Swaps in a minibinder against a Kairosalinivirus tail assembly chaperone

The target is the tail assembly chaperone from Kairosalinivirus, or possibly one domain of it.

Target sequence: MADYEIQGYEFNLVPRTKANIDSVQSIIEDNEEKRRKMIQFVQDLAEDKDDPTDLDTDEAEAKAKEELGYAEVMNQWELRRAIFKEALSGPTDQLDMEQVTWDQLEEVRTDFLPPSMRYLDVLDAS

Starting binder sequence: SEDDDEKARFRQILALFFLELAQFMVEGSEDADEESVREFERLKERVEEAERSQADAETIKALVRELKAFQRRLKAYLEEVKRAR

Modelled complex:
């Protein structure tokens, strides 16, 4: 029997092989690296100020867009959607992703990578 | 729009940056009072909710402004407490 039925389509978790775990983990790790670079960029801008709260939001935004192309950092929805598509066997390209709920995304993420199975602690980098 | 989504992504990074600064100040100070800790925790929850709810860029900008104001108020309070000793 299928692990999930979503929008009339059937899905299963991909097997938890090293390759599949590494593939999902690389999505997380790549995004965390981009976030860390962006935070470091903001920190460098703030260090030029007498008080970090003097950092102008619009100025920082314009510089980050020009220097780093910040649009490539995934937000929490985008990250979970990427994990969801990588962790499932089935026709994910047939889904209306706007109709996939936060709870459905989170269920797949936690079913595939429960905390006890993680080999890398990417959450400590926050 | 895509422009709003891009702005929201970066502004969320700014919110996290200022939240980390506030956290450092609250946790690193012996004089942070319980009201400041509670306000910090409320702001932290609002930052997390903004990301979960895909808040628009203007909403996140206002939250960044509130985080800055909180940090400024806490800094001024802690300096006043030091001088009172």
């Amino acid at each position: 029997m299928a692990d999930y039925e979503i929008q009339g389509y059937e899905f299963n978790l991909v097997p938890r092989t090293k390759a599949n775990i590494d593939s999902v983990q690389s999505i997380i790790e790549d995004n965390e690296e981009k976030r860390r670079k962006m935070i470091q960029f903001v920190q460098d801008l703030a260090e030029d100020k007498d008080d970090p709260t003097d950092l102008d939001t619009d100025e920082a935004e314009a510089k980050a867009k020009e220097e780093l192309g910040y649009a490539e950092v995934m937000n929490q929805w985008e990250l979970r959607r990427a994990i969801f598509k990588e962790a499932l066997s089935g026709p994910t390209d047939q889904l209306d992703m706007e109709q996939v709920t936060w709870d459905q995304l989170e269920e797949v993420r936690t079913d595939f990578l429960p905390p006890s199975m993680r080999y890398l602690d990417v959450l400590d980098a926050s | 729009s895509e422009d709003d989504d891009e702005k929201a992504r970066f502004r969320q990074i700014l919110a996290l940056f200022f939240l980390e600064l506030a956290q450092f100040m609250v946790e690193g100070s012996e004089d942070a009072d319980e009201e400041s800790v509670r306000e910090f925790e409320r702001l932290k929850e609002r930052v997390e909710e903004a990301e979960r709810s895909q808040a628009d860029a203007e909403t996140i900008k206002a939250l960044v402004r509130e985080l800055k104001a909180f940090q400024r108020r806490l800094k001024a309070y802690l300096e006043e407490v030091k001088r009172a000793r």

All structures and effects on binding described here are inferred by computation, and none has been observed experimentally.

The first design makes the binder swaps K7R/R9K/F17Y/E20M, and the modelled interface improves. Lys9 keeps the salt bridge that arginine made to target Glu78 and the hydrogen bond to the Val73 backbone, while adding a bond to the Ala71 backbone and side-chain contact with Val73. The shorter lysine may fit this target loop more closely. Arg7 still rests against target Glu61, Tyr17 covers the same target residues as phenylalanine (Val42, Gln43 and Ala46), and Met20 has no lasting contact. The swaps share the credit, and this design becomes the template, the basis for further swaps and comparisons.

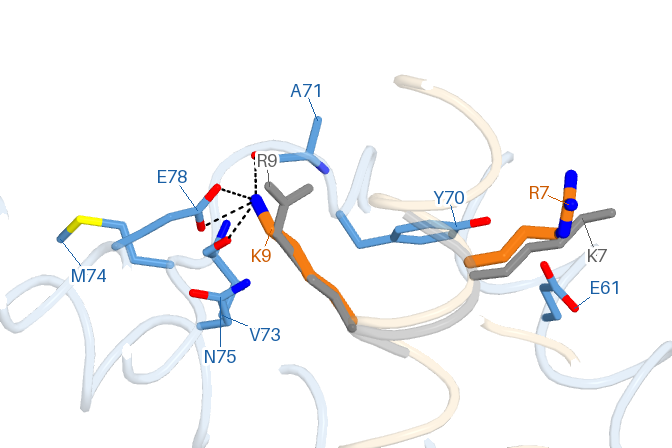
R9K and K7R near target Glu61, Ala71, Val73 and Glu78, with old side chains in gray, new ones in orange and target residues in blue. Here and below, any dashes link polar atoms that lie close in one sampled model; some don't hold up in repeat predictions, and the text doesn't count them.

L16F/V64Q comes out behind the template in the prediction. Before and after, binder position 16 only grazes target Arg35, and position 64 only grazes Thr57. Elsewhere, binder Phe18 and Arg72 gain contacts, but Lys9 loses side-chain contact with target Val73, Arg11 its salt bridge to Asp58, and Tyr17 its contact with Ala46. The larger side chains may shift the binder without gripping anything new. The template stays.

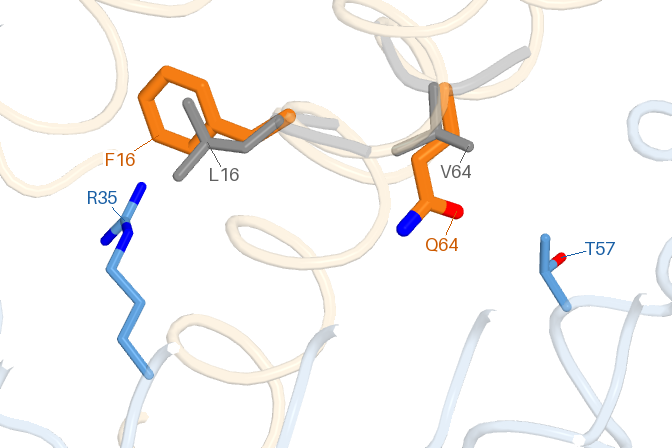
L16F and V64Q with target Arg35 and Thr57.

With I13L/K75R the prediction is essentially unchanged. Binder Ile13 touches target Arg35, Met38 and Ile39, whereas leucine reaches only Met38. Binder Arg75 preserves lysine's salt bridge to target Asp51, as expected of another long, positive side chain. The thinner contact at position 13 has no evident net cost in this pairing, and neither swap is kept.

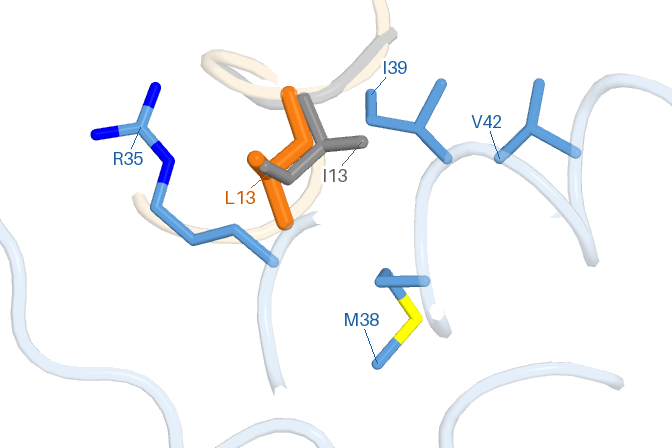
I13L beside target Arg35, Met38, Ile39 and Val42.

L14P/F18R/E51R/R72I produces a large predicted loss. The model cannot place this binder reliably, so only the old contacts offer clues. Binder Leu14 lay against target Val42 and Thr57, Phe18 against Pro52 and Thr53, Glu51 paired with Arg35, and Arg72 hydrogen-bonded to Thr53. Proline tends to break a helix, arginine at 51 would face a like charge, and isoleucine cannot make side-chain hydrogen bonds. Any of these could contribute, and the design is dropped.

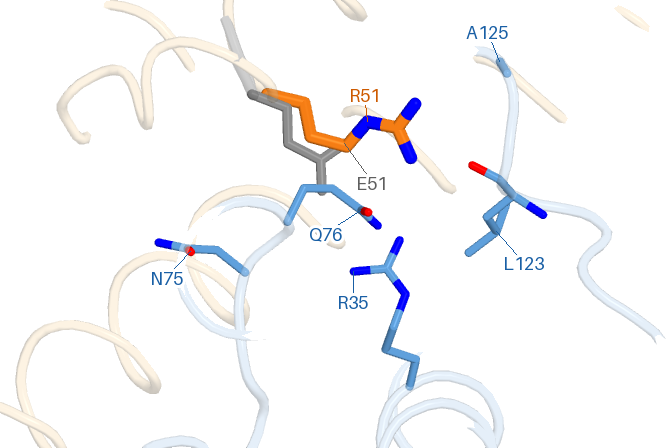
E51R, with the variant laid onto the earlier design's pose, near target Arg35, Asn75 and Gln76.

The modelled interface deteriorates sharply with R7N/K9F/F18W/E51D, again leaving no dependable bound arrangement. Phenylalanine cannot reproduce the salt bridge and hydrogen bonds of binder Lys9, and tryptophan may be too bulky where Phe18 meets target Pro52 and Thr53. Asn7 and Asp51 also shorten binder side chains that reached target Glu61 and Arg35, respectively. The causes cannot be separated, and the template is retained.

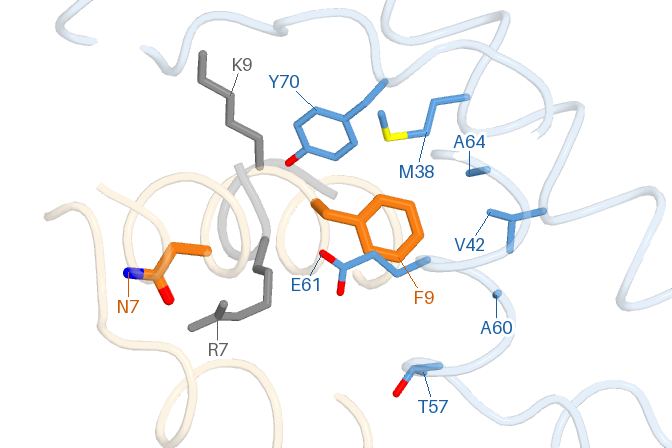
K9F and R7N, with target residues including Glu61, Ala64 and Tyr70.

E6H/E51D leaves the modelled interaction about as strong as before. His6 stays against target Tyr70 but gives up glutamate's salt bridge to Lys65 and its contact with Ala71. Binder Asp51 no longer pairs with target Arg35 and instead hydrogen-bonds to Gln76. Both salt bridges therefore appear dispensable, and E51D alone is unlikely to explain the preceding loss. These swaps are not carried forward.

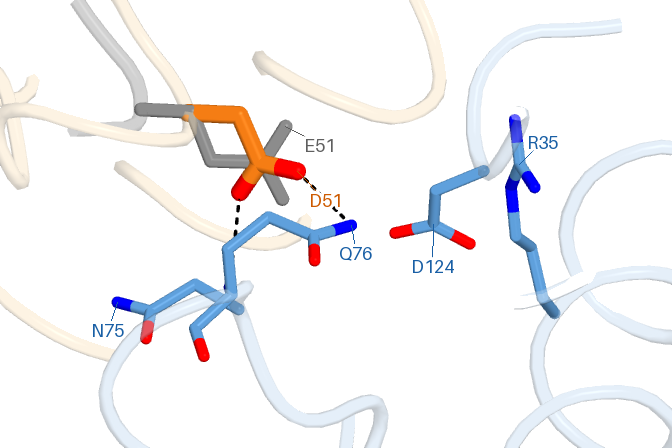
E51D near target Arg35, Asn75, Gln76 and Asp124.

F10M/F18L is expected to reduce affinity. Binder Phe10 sits among target Met38, Val42, Ala60, Glu61, Ala64 and Tyr70, and the slimmer methionine loses Val42 and Ala60. Leu18 fails to maintain the contacts that phenylalanine made with target Pro52 and Thr53. Broad aromatic rings probably fill these largely nonpolar sites better, although the cost of each swap is unknown. The template keeps both rings.

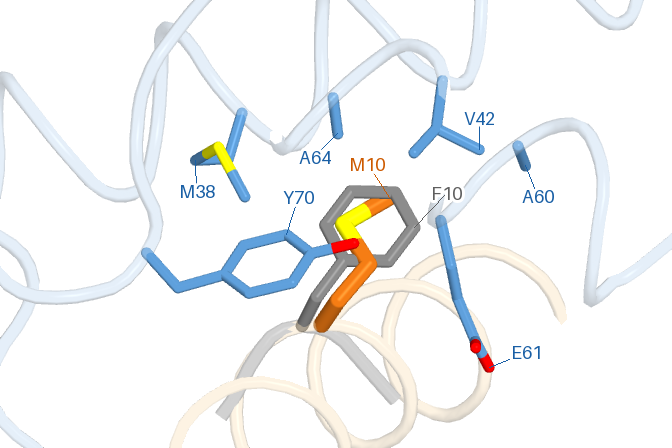
F10M among target Met38, Val42, Ala60, Glu61, Ala64 and Tyr70.

R7K/K9R/Y17F/E80A falls far behind in the prediction. It restores the starting residues at binder positions 7, 9 and 17. Arg9 keeps the salt bridge to target Glu78 but loses Ala71 and Val73, and binder Phe18 slips off target Thr53. Lys7 and Phe17 retain their partners, and position 80 stays clear of the target. The result is consistent with a preference for lysine at 9, but the contacts do not fully explain its size, and E80A could contribute. The design is discarded.

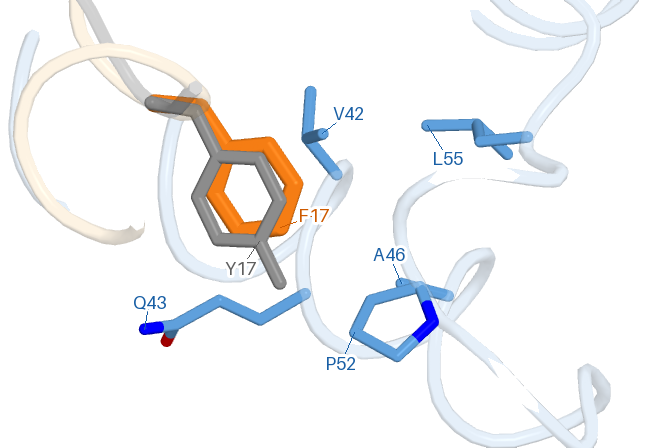
Y17F beside target Val42, Gln43, Ala46 and Pro52.

The modelled interaction gets weaker with E6R/K9L/L21Y/E51M. Leu9 retains only nonpolar contact with target Val73, while Arg6 takes over the Val73 backbone bond and the Glu78 salt bridge. Tyr21 meets target Pro52 as leucine did. Met51 abandons target Arg35 and Gln76 and merely brushes Val122, and neighbouring binder Arg52 loses Trp77 and Trp102. Supplying the positive charge from position 6 apparently does not offset the other changes, so the template stands.

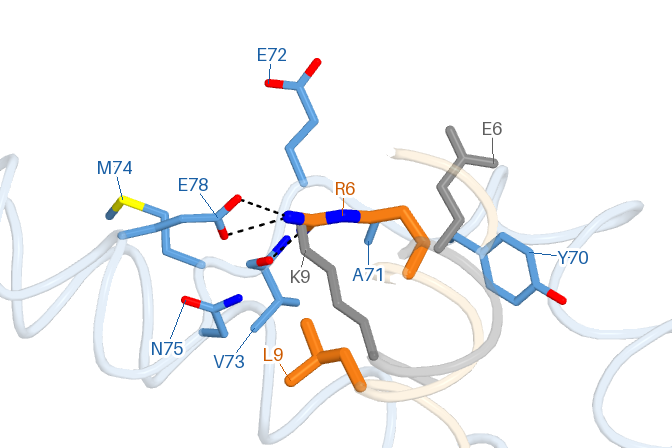
E6R and K9L along target Tyr70 to Asn75 and Glu78.

Q54I/K75N brings neither a predicted gain nor a loss. In a binder loop, Ile54 leans on target Trp77 as glutamine did. Binder Asn75, shorter and uncharged, loses the salt bridge to target Asp51. That bridge may contribute little, or isoleucine may compensate for it. Neither swap is adopted.

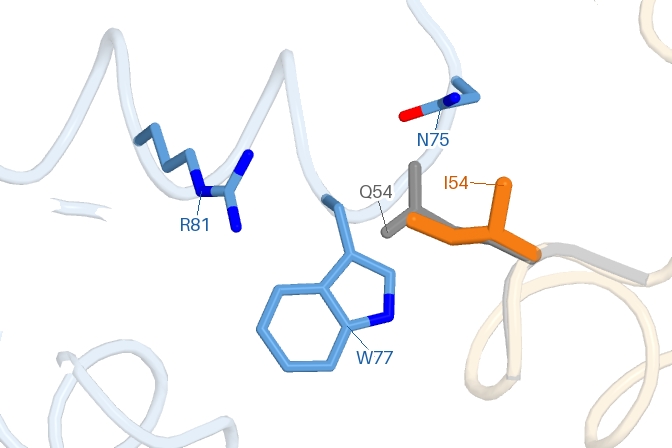
Q54I with target Asn75, Trp77 and Arg81.

Y17R/L21F results in a predicted loss. Arg17 stays against target Val42 and Gln43 and adds a hydrogen bond to Gln43, but it leaves Ala46. Phe21 picks up Ala46 while keeping leucine's contact with target Pro52. A flexible, charged side chain may cover this mostly nonpolar helix face less well than tyrosine, although Phe21 could also be responsible. The template is unchanged.

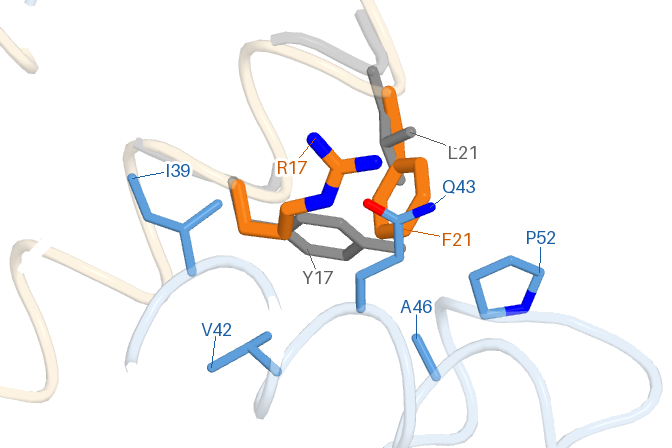
Y17R and L21F against target Val42, Gln43, Ala46 and Pro52.

R11Q/Q12R is expected to enhance affinity. Gln11 replaces arginine's salt bridges to target Asp58 and Glu61 with a hydrogen bond to Glu61. Position 12, previously free of the target, now puts a positive charge near Arg35. Neither change looks favorable locally, and binder Glu6 and Glu51 also lose their salt bridges. However, binder Asp3 now pairs with target Lys65, and Leu16 and Leu19 reach target Val122 and Leu123, respectively. The gain may come from this added nonpolar contact near the target's C-terminus. This design becomes the template.

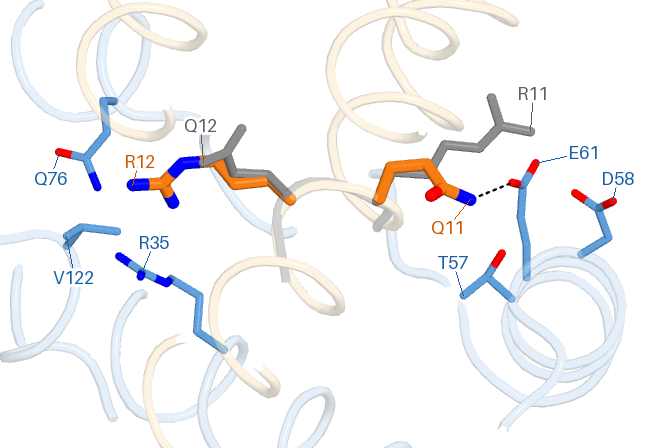
R11Q and Q12R with target Arg35, Asp58, Glu61 and Val122.

With Y17W/M20F/E48Y/Q54I, the modelled interface deteriorates. Trp17 adds contact with target Pro52 and a hydrogen bond to Gln43, and Ile54 adds target Asn75 to Trp77. Phe20 trades methionine's contacts in the current template, target Ile39 and Ser126, for Val122. Tyr48 removes a negative charge near target Asp121 but loses Val122. Binder Phe18 also leaves target Pro52 and Lys44 leaves Leu123, suggesting that the bulkier rings displace useful neighbours. The swaps are not kept.

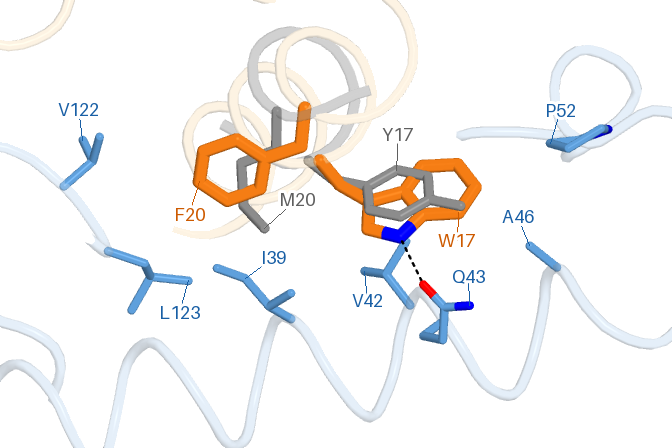
Y17W and M20F near target Ile39, Gln43, Pro52 and Val122.

A large predicted loss follows L16H/F18L. His16 hydrogen-bonds to target Arg35 and reaches Ile39, but gives up leucine's contact with Val122. Leu18 again fails to hold target Pro52 and Thr53, while binder Met20 loses Ile39 and Arg72 loosens against Thr53. Both designs containing F18L fare worse than their templates, which points to the value of the ring without isolating it. The template remains in place.

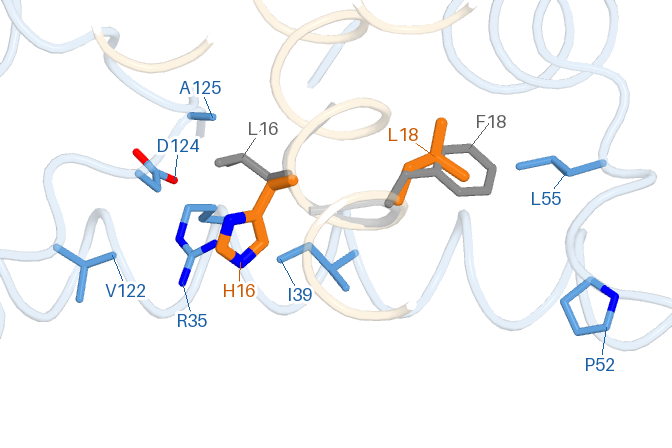
L16H and F18L with target Arg35, Ile39, Pro52 and Val122.

R12G/L14A/F18N/V47A weakens the modelled interaction. Gly12 removes the like charge near target Arg35, though glycine tends to destabilize helices. Ala14 loses target Val42 and only skims Thr57, Asn18 makes no persistent contact, and binder Leu21 comes away from target Pro52. Position 47 has no stable target partner in either form. Lost nonpolar bulk along the binder's first helix is a plausible cause, and the design is set aside.

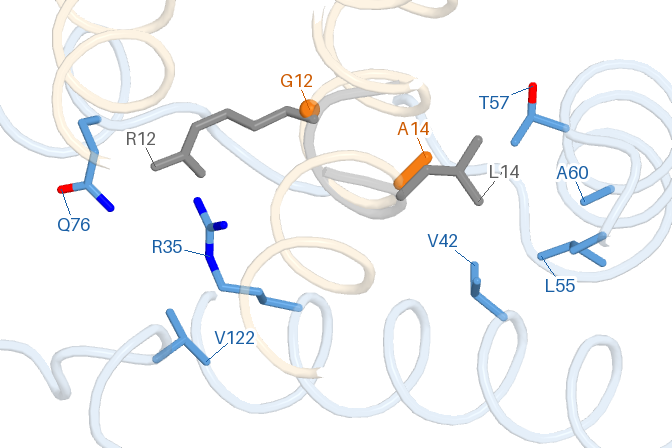
L14A and R12G with target Arg35, Val42 and Thr57.

D5P/E6K/L16I/R46K comes out ahead in the prediction. Lys6 keeps glutamate's contact with target Tyr70, Ile16 keeps leucine's with Arg35 and Val122, and binder positions 5 and 46 remain off the target. The new contacts are indirect: binder Arg7 reaches target Tyr70 and Phe10 reaches Phe41. Proline is often tolerated in the first turn of a helix, and removing acidic residues may suit this acidic target, but the contacts single out no swap. The whole set enters the template.

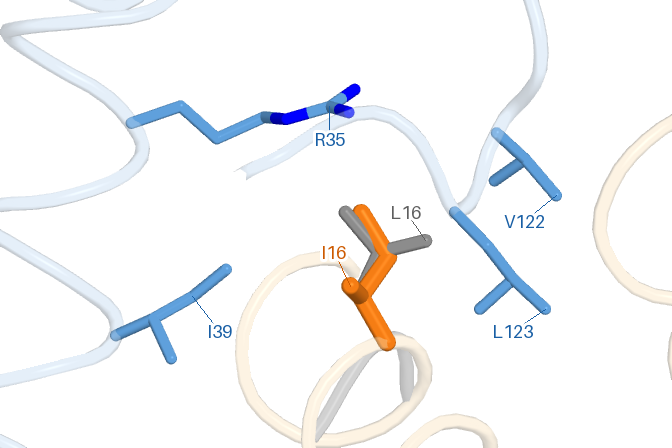
L16I among target Arg35, Ile39, Val122 and Leu123.

For R12N/I13L/R52W/Q54N, the prediction is a loss. Asn12 drops the like charge near target Arg35 and forms no lasting contact. Leu13 keeps target Arg35, Met38 and Ile39, Trp52 keeps Trp77 and Trp102, and Asn54 keeps Trp77. Elsewhere, binder Phe10 loses target Phe41, and Glu51 loses Asn75 and its bond to the Gln76 backbone, hinting at a small shift in fit. The template is kept.

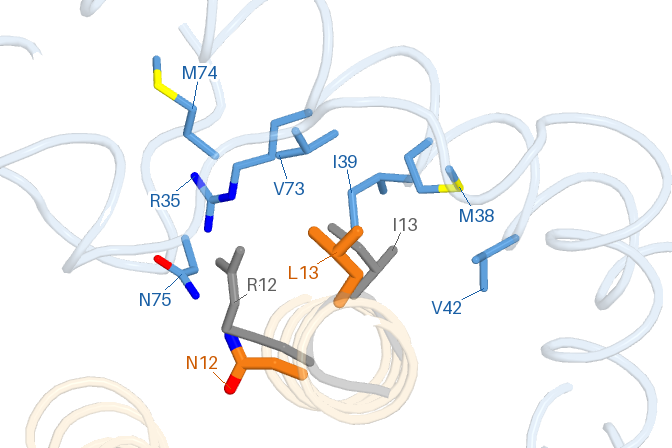
I13L and R12N near target Arg35, Met38 and Ile39.

The best design is thus the template carrying D5P/E6K/K7R/R9K/R11Q/Q12R/L16I/F17Y/E20M/R46K. It comes out far ahead of the starting binder in the prediction, and its interface is modelled with confidence.

Final binder sequence: SEDDPKRAKFQRILAIYFLMLAQFMVEGSEDADEESVREFERLKEKVEEAERSQADAETIKALVRELKAFQRRLKAYLEEVKRAR

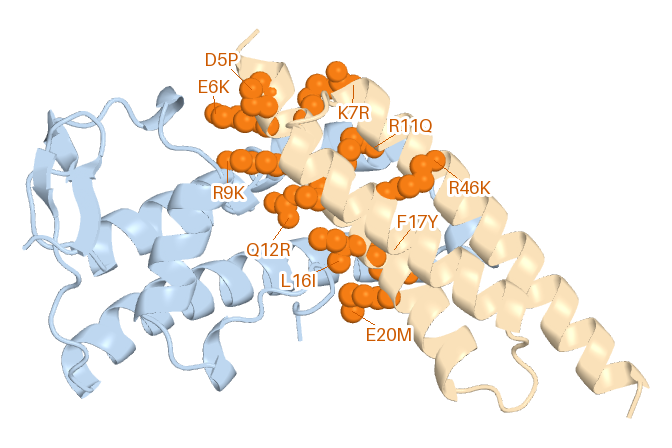
The final complex, with the target in pale blue, the binder in pale orange and side chains that differ from the start as orange spheres.

The predictions favor a binder whose first helix presents a continuous nonpolar face, although no swap was tested alone. That face has phenylalanine at 10 among target Met38, Phe41, Val42 and Tyr70, branched aliphatic residues at 13 and 14, tyrosine at 17 over Val42, Gln43 and Ala46, and phenylalanine at 18 against Pro52 and Thr53. Aliphatic side chains at binder positions 16 and 19 extend it to target Val122 and Leu123, with Met20 on Ile39. Among polar contacts, the predictions favor binder Lys9 joining target Glu78 and the Val73 backbone. The final model also retains hydrogen bonds from binder Lys68 and Arg72 to target Thr53, and contacts from Arg52 to Trp77 and Trp102.

Salt bridges from binder positions 6, 11, 51 and 75 appear dispensable, and extra hydrogen bonds from 16 or 17 do not by themselves signal a predicted gain. The predictions argue against shrinking binder positions 10 or 14, replacing Phe18 or Lys9, putting proline in mid-helix, and placing larger rings at 16, 17, 20 or 21.